Client: The target is a phage tail assembly protein from Xylella fastidiosa: MTGPTTDTPYLREAEGGVRITFASPVSINGTTVNELWMREPTAGDMKRSFALPGNEGERELRIFSNLLEVAPEALETFSLRNYKRLQEAFLIFIE

The starting nanobody, numbered sequentially like the target, is: DVQLVESGGGLVQPGGSLRLSCAASGFTEIVLLMGWFRQAPGKEREFIGAILTETGALFYAVSVKGRFTISRDNSKNTLYLQMNSLRPEDTAVYYCAAQAVSRETFSITDYWGQGTLVTVSS

The predicted pose of the binder on its target:
Amino acid sequence: MTGPTTDTPYLREAEGGVRITFASPVSINGTTVNELWMREPTAGDMKRSFALPGNEGERELRIFSNLLEVAPEALETFSLRNYKRLQEAFLIFIE
Amino acid sequence: DVQLVESGGGLVQPGGSLRLSCAASGFTEIVLLMGWFRQAPGKEREFIGAILTETGALFYAVSVKGRFTISRDNSKNTLYLQMNSLRPEDTAVYYCAAQAVSRETFSITDYWGQGTLVTVSS
């Protein structure tokens, strides 16, 4: 289990995924939350994103939408600071 | 610069076989998947199959499963598509593609080759 680092204290490995604390609250289905949990991607998750058409940004949103179980439209409303935290969380699983 | 270069396309009779190659070079990113797509005239690009580079897991579209085989030579960073029992409906431009993620920007980027034409005709 990898805990938060000096550079990314807002990321915490937990329950086979990564818990992400946001710099500001985000809205999910009308509910305001301060954190989300991103599950670890499977081989199938990566295949599905690769197989479907769309640009790079649309594919990234689909990946995060699936791993967070959050609609892509909600993710599009995240501040850039909060969105970057999703990208950083995902990279934990790749390294 | 990242390059994907396909080769091996050509004219083949129905029932025949053909092997496509995709030479990959210039990647400094983490390559997550490599795969093949095809596009027939007047149709949308169709997914054929892919390999997850870290594990070797293979995926195929239903339309080609059992007839096409993907393999990879890690030492040469080359992806192959073995096509058997070819049919006229397999006629298309075949594209190699890769999906990679940057450690520096965290962005996921798609890379595409130029394509190689496969014609299946009597």
């Amino acid at each position: 289990m990898t805990g938060p680092t000096t550079d990314t204290p807002y990321l915490r490995e937990a329950e086979g995924g990564v818990r992400i604390t946001f710099a500001s609250p985000v809205s999910i289905n009308g509910t305001t939350v301060n954190e989300l949990w991103m599950r670890e991607p499977t081989a199938g998750d990566m295949k599905r994103s690769f197989a479907l058409p769309g640009n790079e940004g649309e594919r990234e949103l689909r990946i995060f939408s699936n791993l967070l179980e959050v609609a892509p439209e909600a993710l599009e409303t995240f501040s850039l600071r909060n969105y970057k935290r999703l990208q950083e969380a995902f990279l934990i699983f790749i390294e | 610069d990242v390059q994907l270069v396909e080769s091996g396309g050509g004219l083949v009779q129905p029932g025949g076989s053909l092997r496509l190659s995709c030479a990959a070079s210039g990647f400094t990113e983490i390559v997550l998947l490599m795969g093949w797509f095809r596009q027939a005239p007047g149709k949308e690009r169709e997914f054929i199959g892919a390999i997850l580079t870290e594990t070797g897991a293979l995926f195929y579209a239903v339309s080609v499963k059992g007839r096409f085989t993907i393999s990879r030579d890690n030492s040469k960073n080359t992806l192959y598509l073995q096509m058997n029992s070819l049919r006229p409906e397999d006629t298309a431009v075949y594209y190699c593609a890769a999906q990679a993620v940057s450690r520096e920007t965290f962005s996921i980027t798609d890379y595409w080759g130029q394509g190689t034409l496969v014609t299946v005709s009597s």

Consultant: All structures and outcomes here are computed from models of the binding interface, not measured.

Client: Will the target be bound less tightly after M34→I and F106→W in the nanobody?

Consultant: No, about equally tightly by prediction, so the starting design stays. Binder position 34, in CDR1, only grazes target F50 with either residue. In CDR3, W106 lies against target K84, Q87, E88 and L91 just as F106 does, so the larger ring finds no new partner.

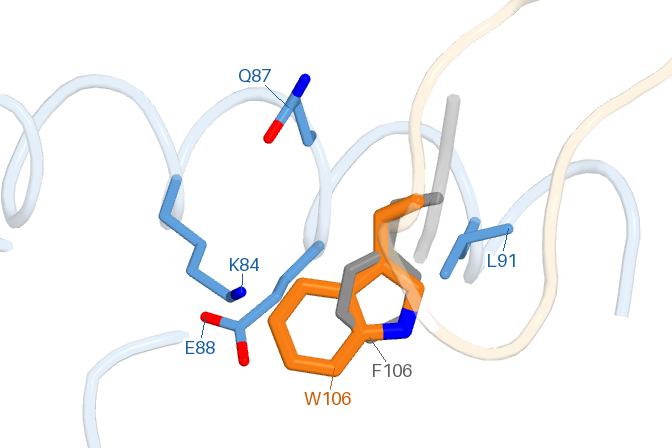
F106→W beside target K84, Q87, E88 and L91, with the old side chain gray, the new one orange and target residues blue. Here and below, any dashes link polar atoms that lie close in one sampled model; the text follows the consensus of the predictions, so the two can differ.

Client: True or false: the variant with F106→M and I108→V binds about as well as the starting design?

Consultant: False; it is predicted to bind worse. Binder M106 loses target K84. Also in CDR3, V108 makes a backbone hydrogen bond to target E60 and touches I63, but gives up F90. Smaller side chains may fill this surface less well, though either substitution could be responsible.

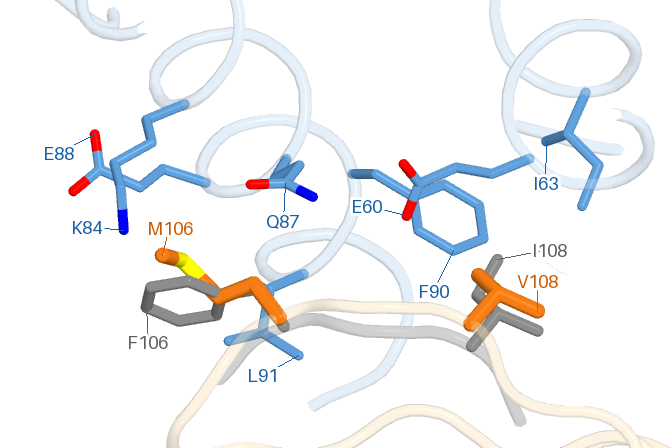
F106→M and I108→V among target E60, I63, K84, Q87, E88, F90 and L91.

Client: Would Q99→Y with I108→N help or hurt the interaction?

Consultant: Hurt, according to the prediction. Originally, Q99 in CDR3 rests on target F50, and binder I108 on target E60 and F90. The variant cannot be placed reliably, so its contacts are unknown. A polar asparagine may suit F90 poorly, or the tyrosine may be too bulky.

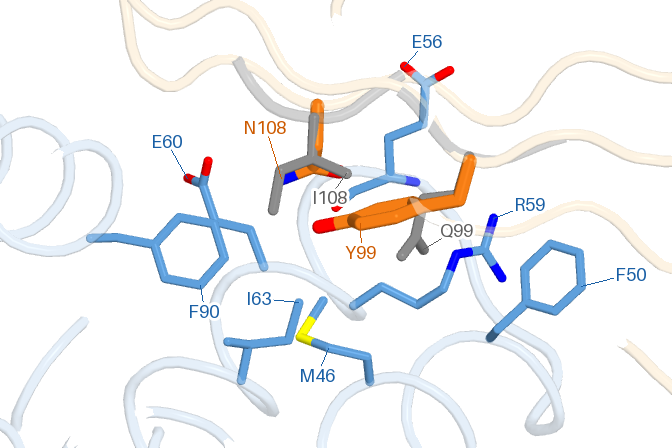
Q99→Y and I108→N laid onto the earlier design's pose, near target F50, E60 and F90.

Client: Explain whether the R103→N variant gains or loses affinity.

Consultant: It loses predicted affinity. R103 in CDR3 forms a salt bridge with target E95. The new arrangement is uncertain, but a short, neutral asparagine cannot replace that charge pair, which plausibly explains the loss.

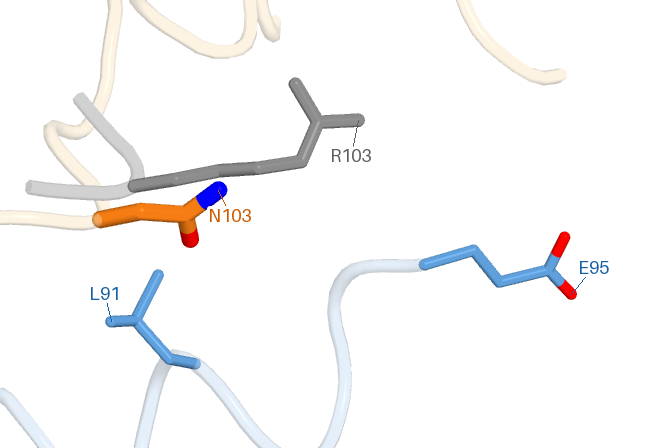
R103→N beside target L91 and E95.

Client: Will the target be bound less tightly after A97→Y and I108→R?

Consultant: Yes, far less tightly in the model, with no dependable binding geometry. The small A97 of CDR3 sits against target F50, where tyrosine may not fit. Arginine at binder position 108 might pair with target E60, but would also bring charge toward the nonpolar F90. The two effects cannot be separated.

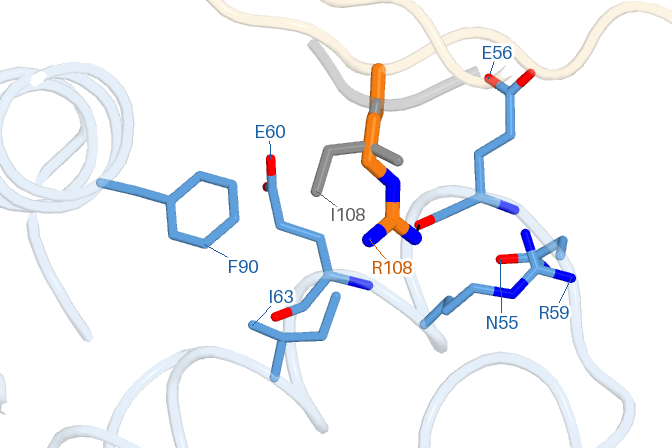
I108→R with target E56, R59, E60, I63 and F90.

Client: The S102→W variant and the best design so far bind about equally. True or false?

Consultant: False; the variant is expected to bind worse. S102 in CDR3 only brushes target L91, and where the tryptophan settles is unclear. The contacts do not explain this loss.

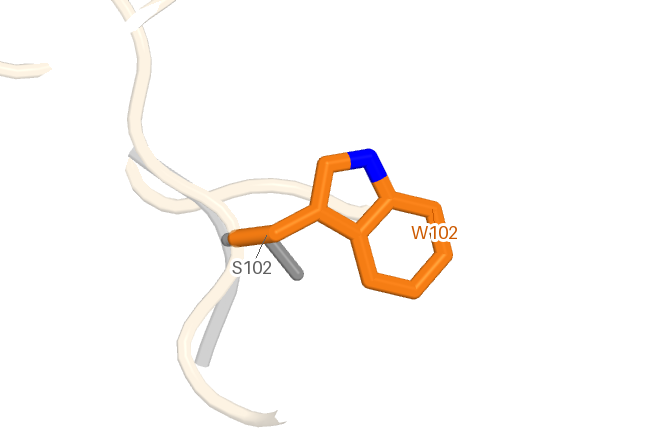
S102→W, with no target residue close enough to be drawn.

Client: Would A50→V help or hurt?

Consultant: It is predicted to hurt. Binder A50, in CDR2, touches target F50. Valine keeps that contact and adds target K47, but the binder's framework residue F47 loses its hold on target F50. The branched side chain seems to crowd the packing around that ring.

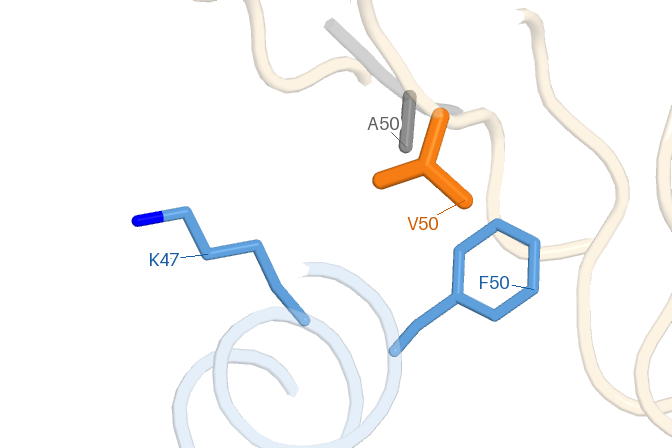
Binder A50→V next to target K47 and F50.

Client: Does a variant with V101→F and F106→L gain or lose affinity?

Consultant: It gains predicted affinity and becomes the best design so far. In CDR3, V101 reaches only target L91, whereas F101 spreads across F90, L91 and I94, a hydrophobic helical patch well suited to an aromatic ring. Binder L106 keeps target K84 and Q87 and makes a backbone hydrogen bond to Q87, while easing away from E88 and L91. The wider hydrophobic coverage is a plausible cause, but neither substitution appears alone.

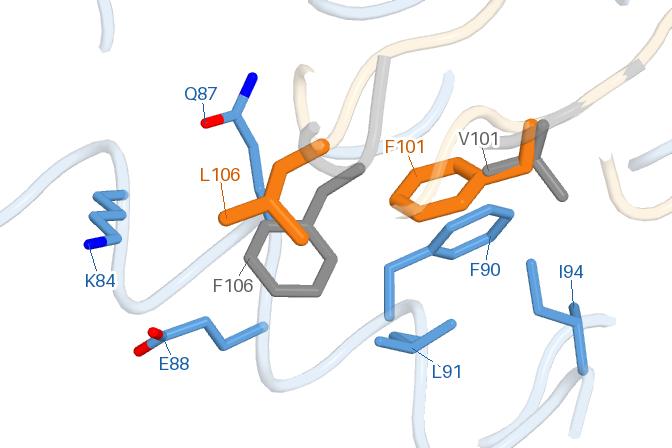
V101→F and F106→L with target K84, Q87, E88, F90, L91 and I94.

Client: Starting from that design, will the target be bound less tightly after I30→L and F101→R?

Consultant: Yes, modelled binding is far weaker. I30 in CDR1 touches target I94, part of the patch that binder F101 covers. The variant has no trustworthy placement, but swapping a ring for a charge on that nonpolar surface is probably costly. The leucine may contribute too.

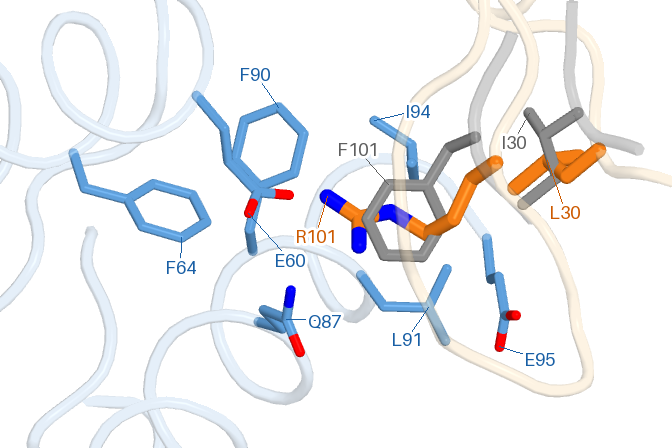
I30→L and F101→R near target F90, L91, I94 and E95.

Client: True or false: A50→L with F59→L leaves binding about equal to the best design so far?

Consultant: False; computed binding is worse. Both sit in CDR2. Binder L50 adds target K47 to its contact with F50, while binder L59 keeps K47 but loses target A43. Elsewhere, binder R103 gains packing against target E95, and binder L33 parts from target M46. As with valine, extra bulk at binder position 50 may be unwelcome, though the missing ring at 59 could also matter.

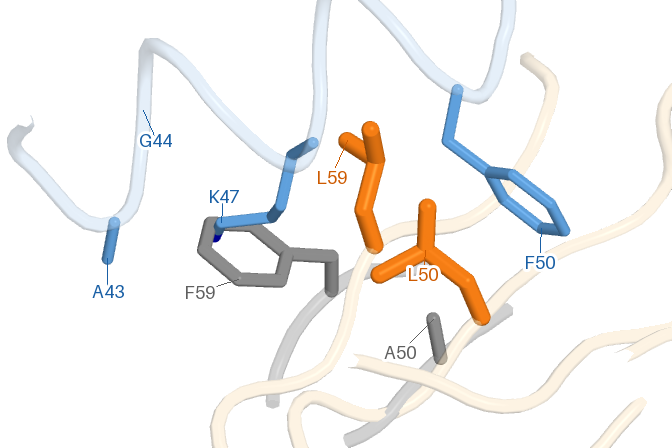
Binder A50→L and F59→L with target A43, G44, K47 and F50.

Client: Would G35→L with D110→K help or hurt?

Consultant: Hurt, and greatly, in the prediction. D110 in CDR3 has a salt bridge with target R59 and a backbone hydrogen bond to the similarly charged E56. Lysine instead hydrogen-bonds to the backbone of target F50 and puts a positive charge beside R59. In CDR1, L35 presses on target F50, which glycine hardly reaches. Binder T109 and W112 pick up target E56 and F50 respectively, but binder F47 loses target F50 and A51, and binder L33 loses target M46. Repulsion and crowding may both contribute.

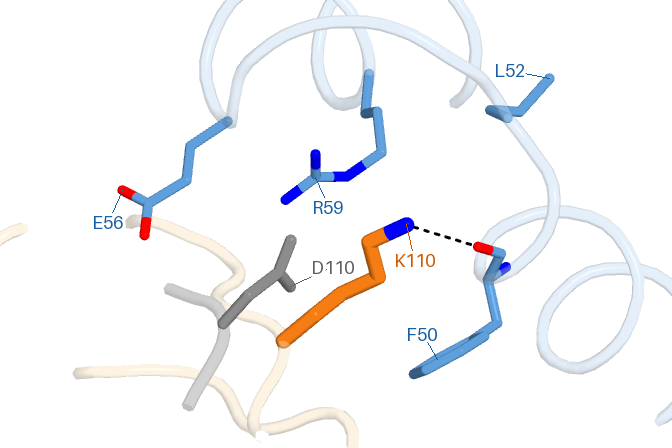
D110→K with target F50, L52, E56 and R59.

Client: Explain whether L32→K with G35→D gains or loses affinity.

Consultant: It loses a great deal of predicted affinity, and its contacts cannot be assigned. In CDR1, L32 lies against target I94 and G35 is just within reach of target F50. Both substitutions introduce charge beside hydrophobic residues, where shedding water would probably go uncompensated.

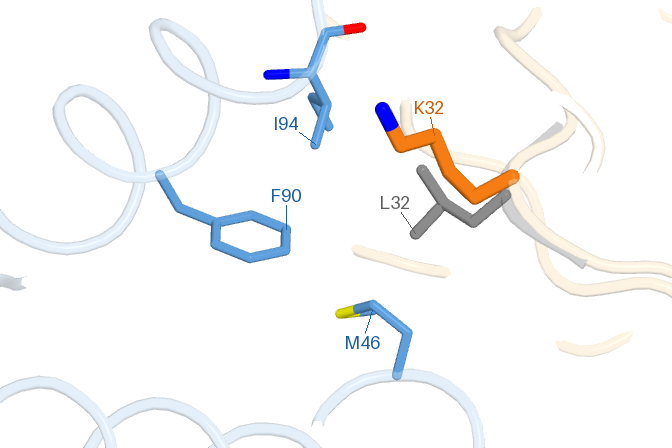
L32→K laid onto the earlier design's pose, near target M46, F90 and I94.

Client: Will the target be bound less tightly after T109→L?

Consultant: No, more tightly by prediction, making this the best design so far. T109 in CDR3 scarcely meets target E56, while leucine settles against it, perhaps covering the nonpolar stem of the glutamate.

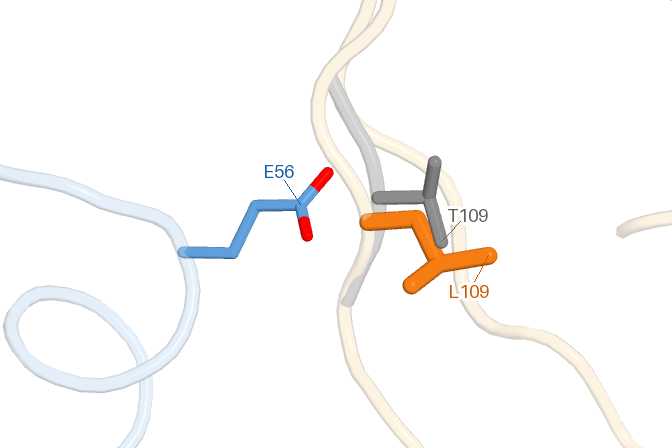
T109→L beside target E56.

Client: Adding Q99→M and S107→R to that design leaves binding about equal. True or false?

Consultant: False; the variant is predicted to bind better, and both substitutions are carried forward. Binder M99 keeps target F50 and also reaches R59. S107 in CDR3 only skims target E60 and Q87, whereas arginine forms a salt bridge with E60. Binder F37 gains target A51 and binder I108 gains target I63, although binder L109 slips from target E56. The flexible nonpolar chain and the new charge pair could each help.

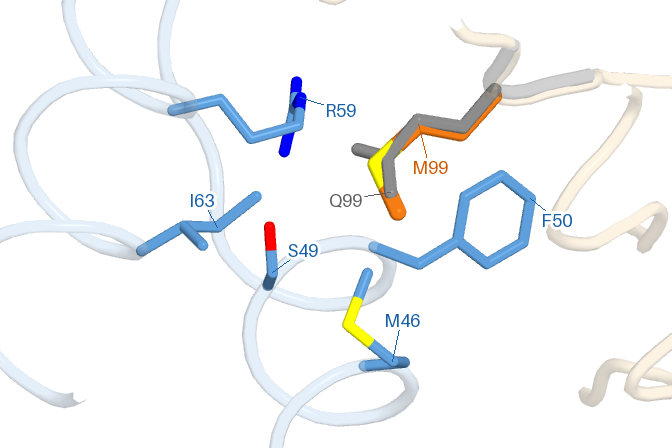
Q99→M with target M46, S49, F50, R59 and I63.

Client: Would M99→F with L109→Y help or hurt?

Consultant: They hurt modelled binding severely. Binder F99 adds target M46 and S49, and binder Y109 rests on target E56. However, binder I108 loses both its backbone hydrogen bond to target E60 and its contact with I63. The rigid rings may displace CDR3, costing more than their new contacts provide.

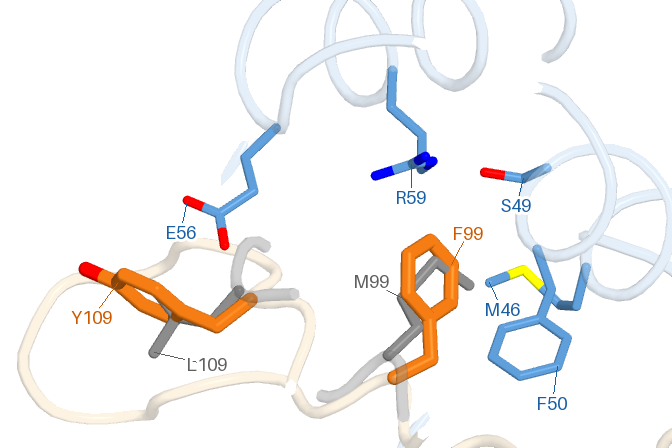
M99→F and L109→Y with target M46, S49, F50, E56 and R59.

Client: Does the variant with I30→T and D110→P gain or lose affinity?

Consultant: Its predicted affinity falls sharply. Binder T30 still touches target I94, but binder L32 no longer does, and binder R103 picks up target L91. Proline at 110 loses the salt bridge to target R59 and the backbone hydrogen bond to E56. Having neither a charge nor a backbone NH, it is a likely cause, though the threonine may share the cost.

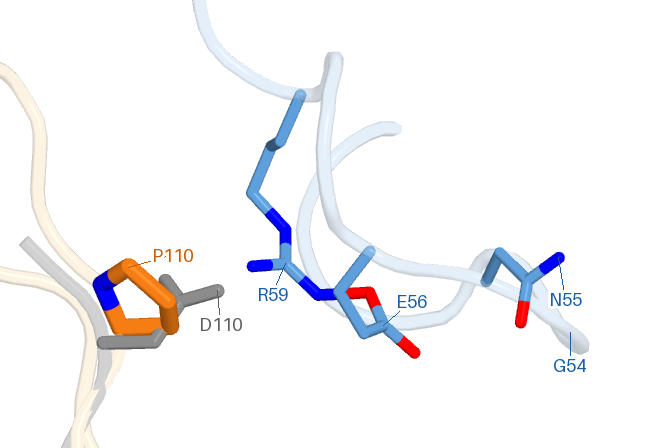
D110→P with target G54, N55, E56 and R59.

Client: Will the target be bound less tightly after L106→M and D110→R?

Consultant: Yes, less tightly in the prediction. Binder M106 trades target K84 for L91. Binder R110 hydrogen-bonds to the backbone of target F50 and L52, but faces R59 with a like charge in place of the salt bridge. Binder M99 shifts from target R59 to S49, binder L109 regains target E56, and binder I108 loses packing against target E60. As with lysine, the charge reversal may outweigh the new contacts, although it is not isolated.

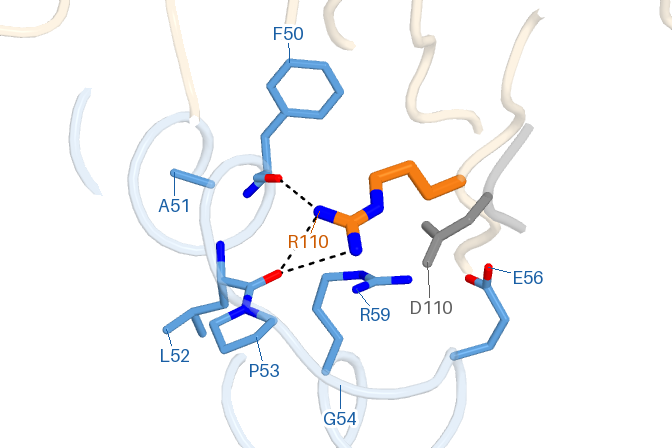
D110→R with target F50, L52, E56 and R59.

Client: Which design is best overall?

Consultant: The one carrying Q99→M, V101→F, F106→L, S107→R and T109→L. It has a confidently modelled interface and is predicted to bind far better than the start: DVQLVESGGGLVQPGGSLRLSCAASGFTEIVLLMGWFRQAPGKEREFIGAILTETGALFYAVSVKGRFTISRDNSKNTLYLQMNSLRPEDTAVYYCAAMAFSRETLRILDYWGQGTLVTVSS

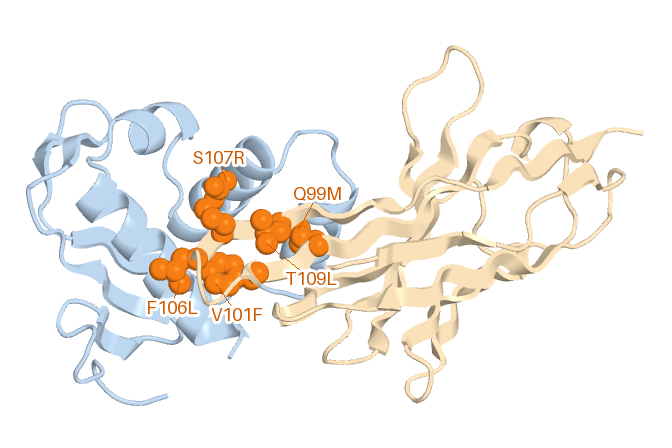
The whole final complex, with the target pale blue, the binder pale orange and the side chains that differ from the start as orange spheres.

Client: What does this target want from a binder?

Consultant: The predictions favor close nonpolar packing at two sites. Target F50 is surrounded by binder L33, F37, F47, A50, A97 and M99, with binder L52 and F59 nearby on target A43. Binder position 50 does best kept small, as probably do 35 and 97, and flexible methionine appears to suit 99 better than a ring. The target's F90, L91 and I94 patch is covered by an aromatic at binder position 101 and aliphatic side chains at 30, 32 and 108. Leucine is favored over threonine at binder position 109, while 106 seems to accept several hydrophobic residues.

Around these sites, the predictions favor complementary charges: binder R103 with target E95, binder R107 with target E60, and binder D110 with target R59. They disfavor crowding target F50, placing charge against either hydrophobic site, removing the charge at binder position 103, and putting a positive residue or proline at 110. Since most substitutions come in pairs, the preferences at binder positions 50, 103 and 109 are the most directly supported of these.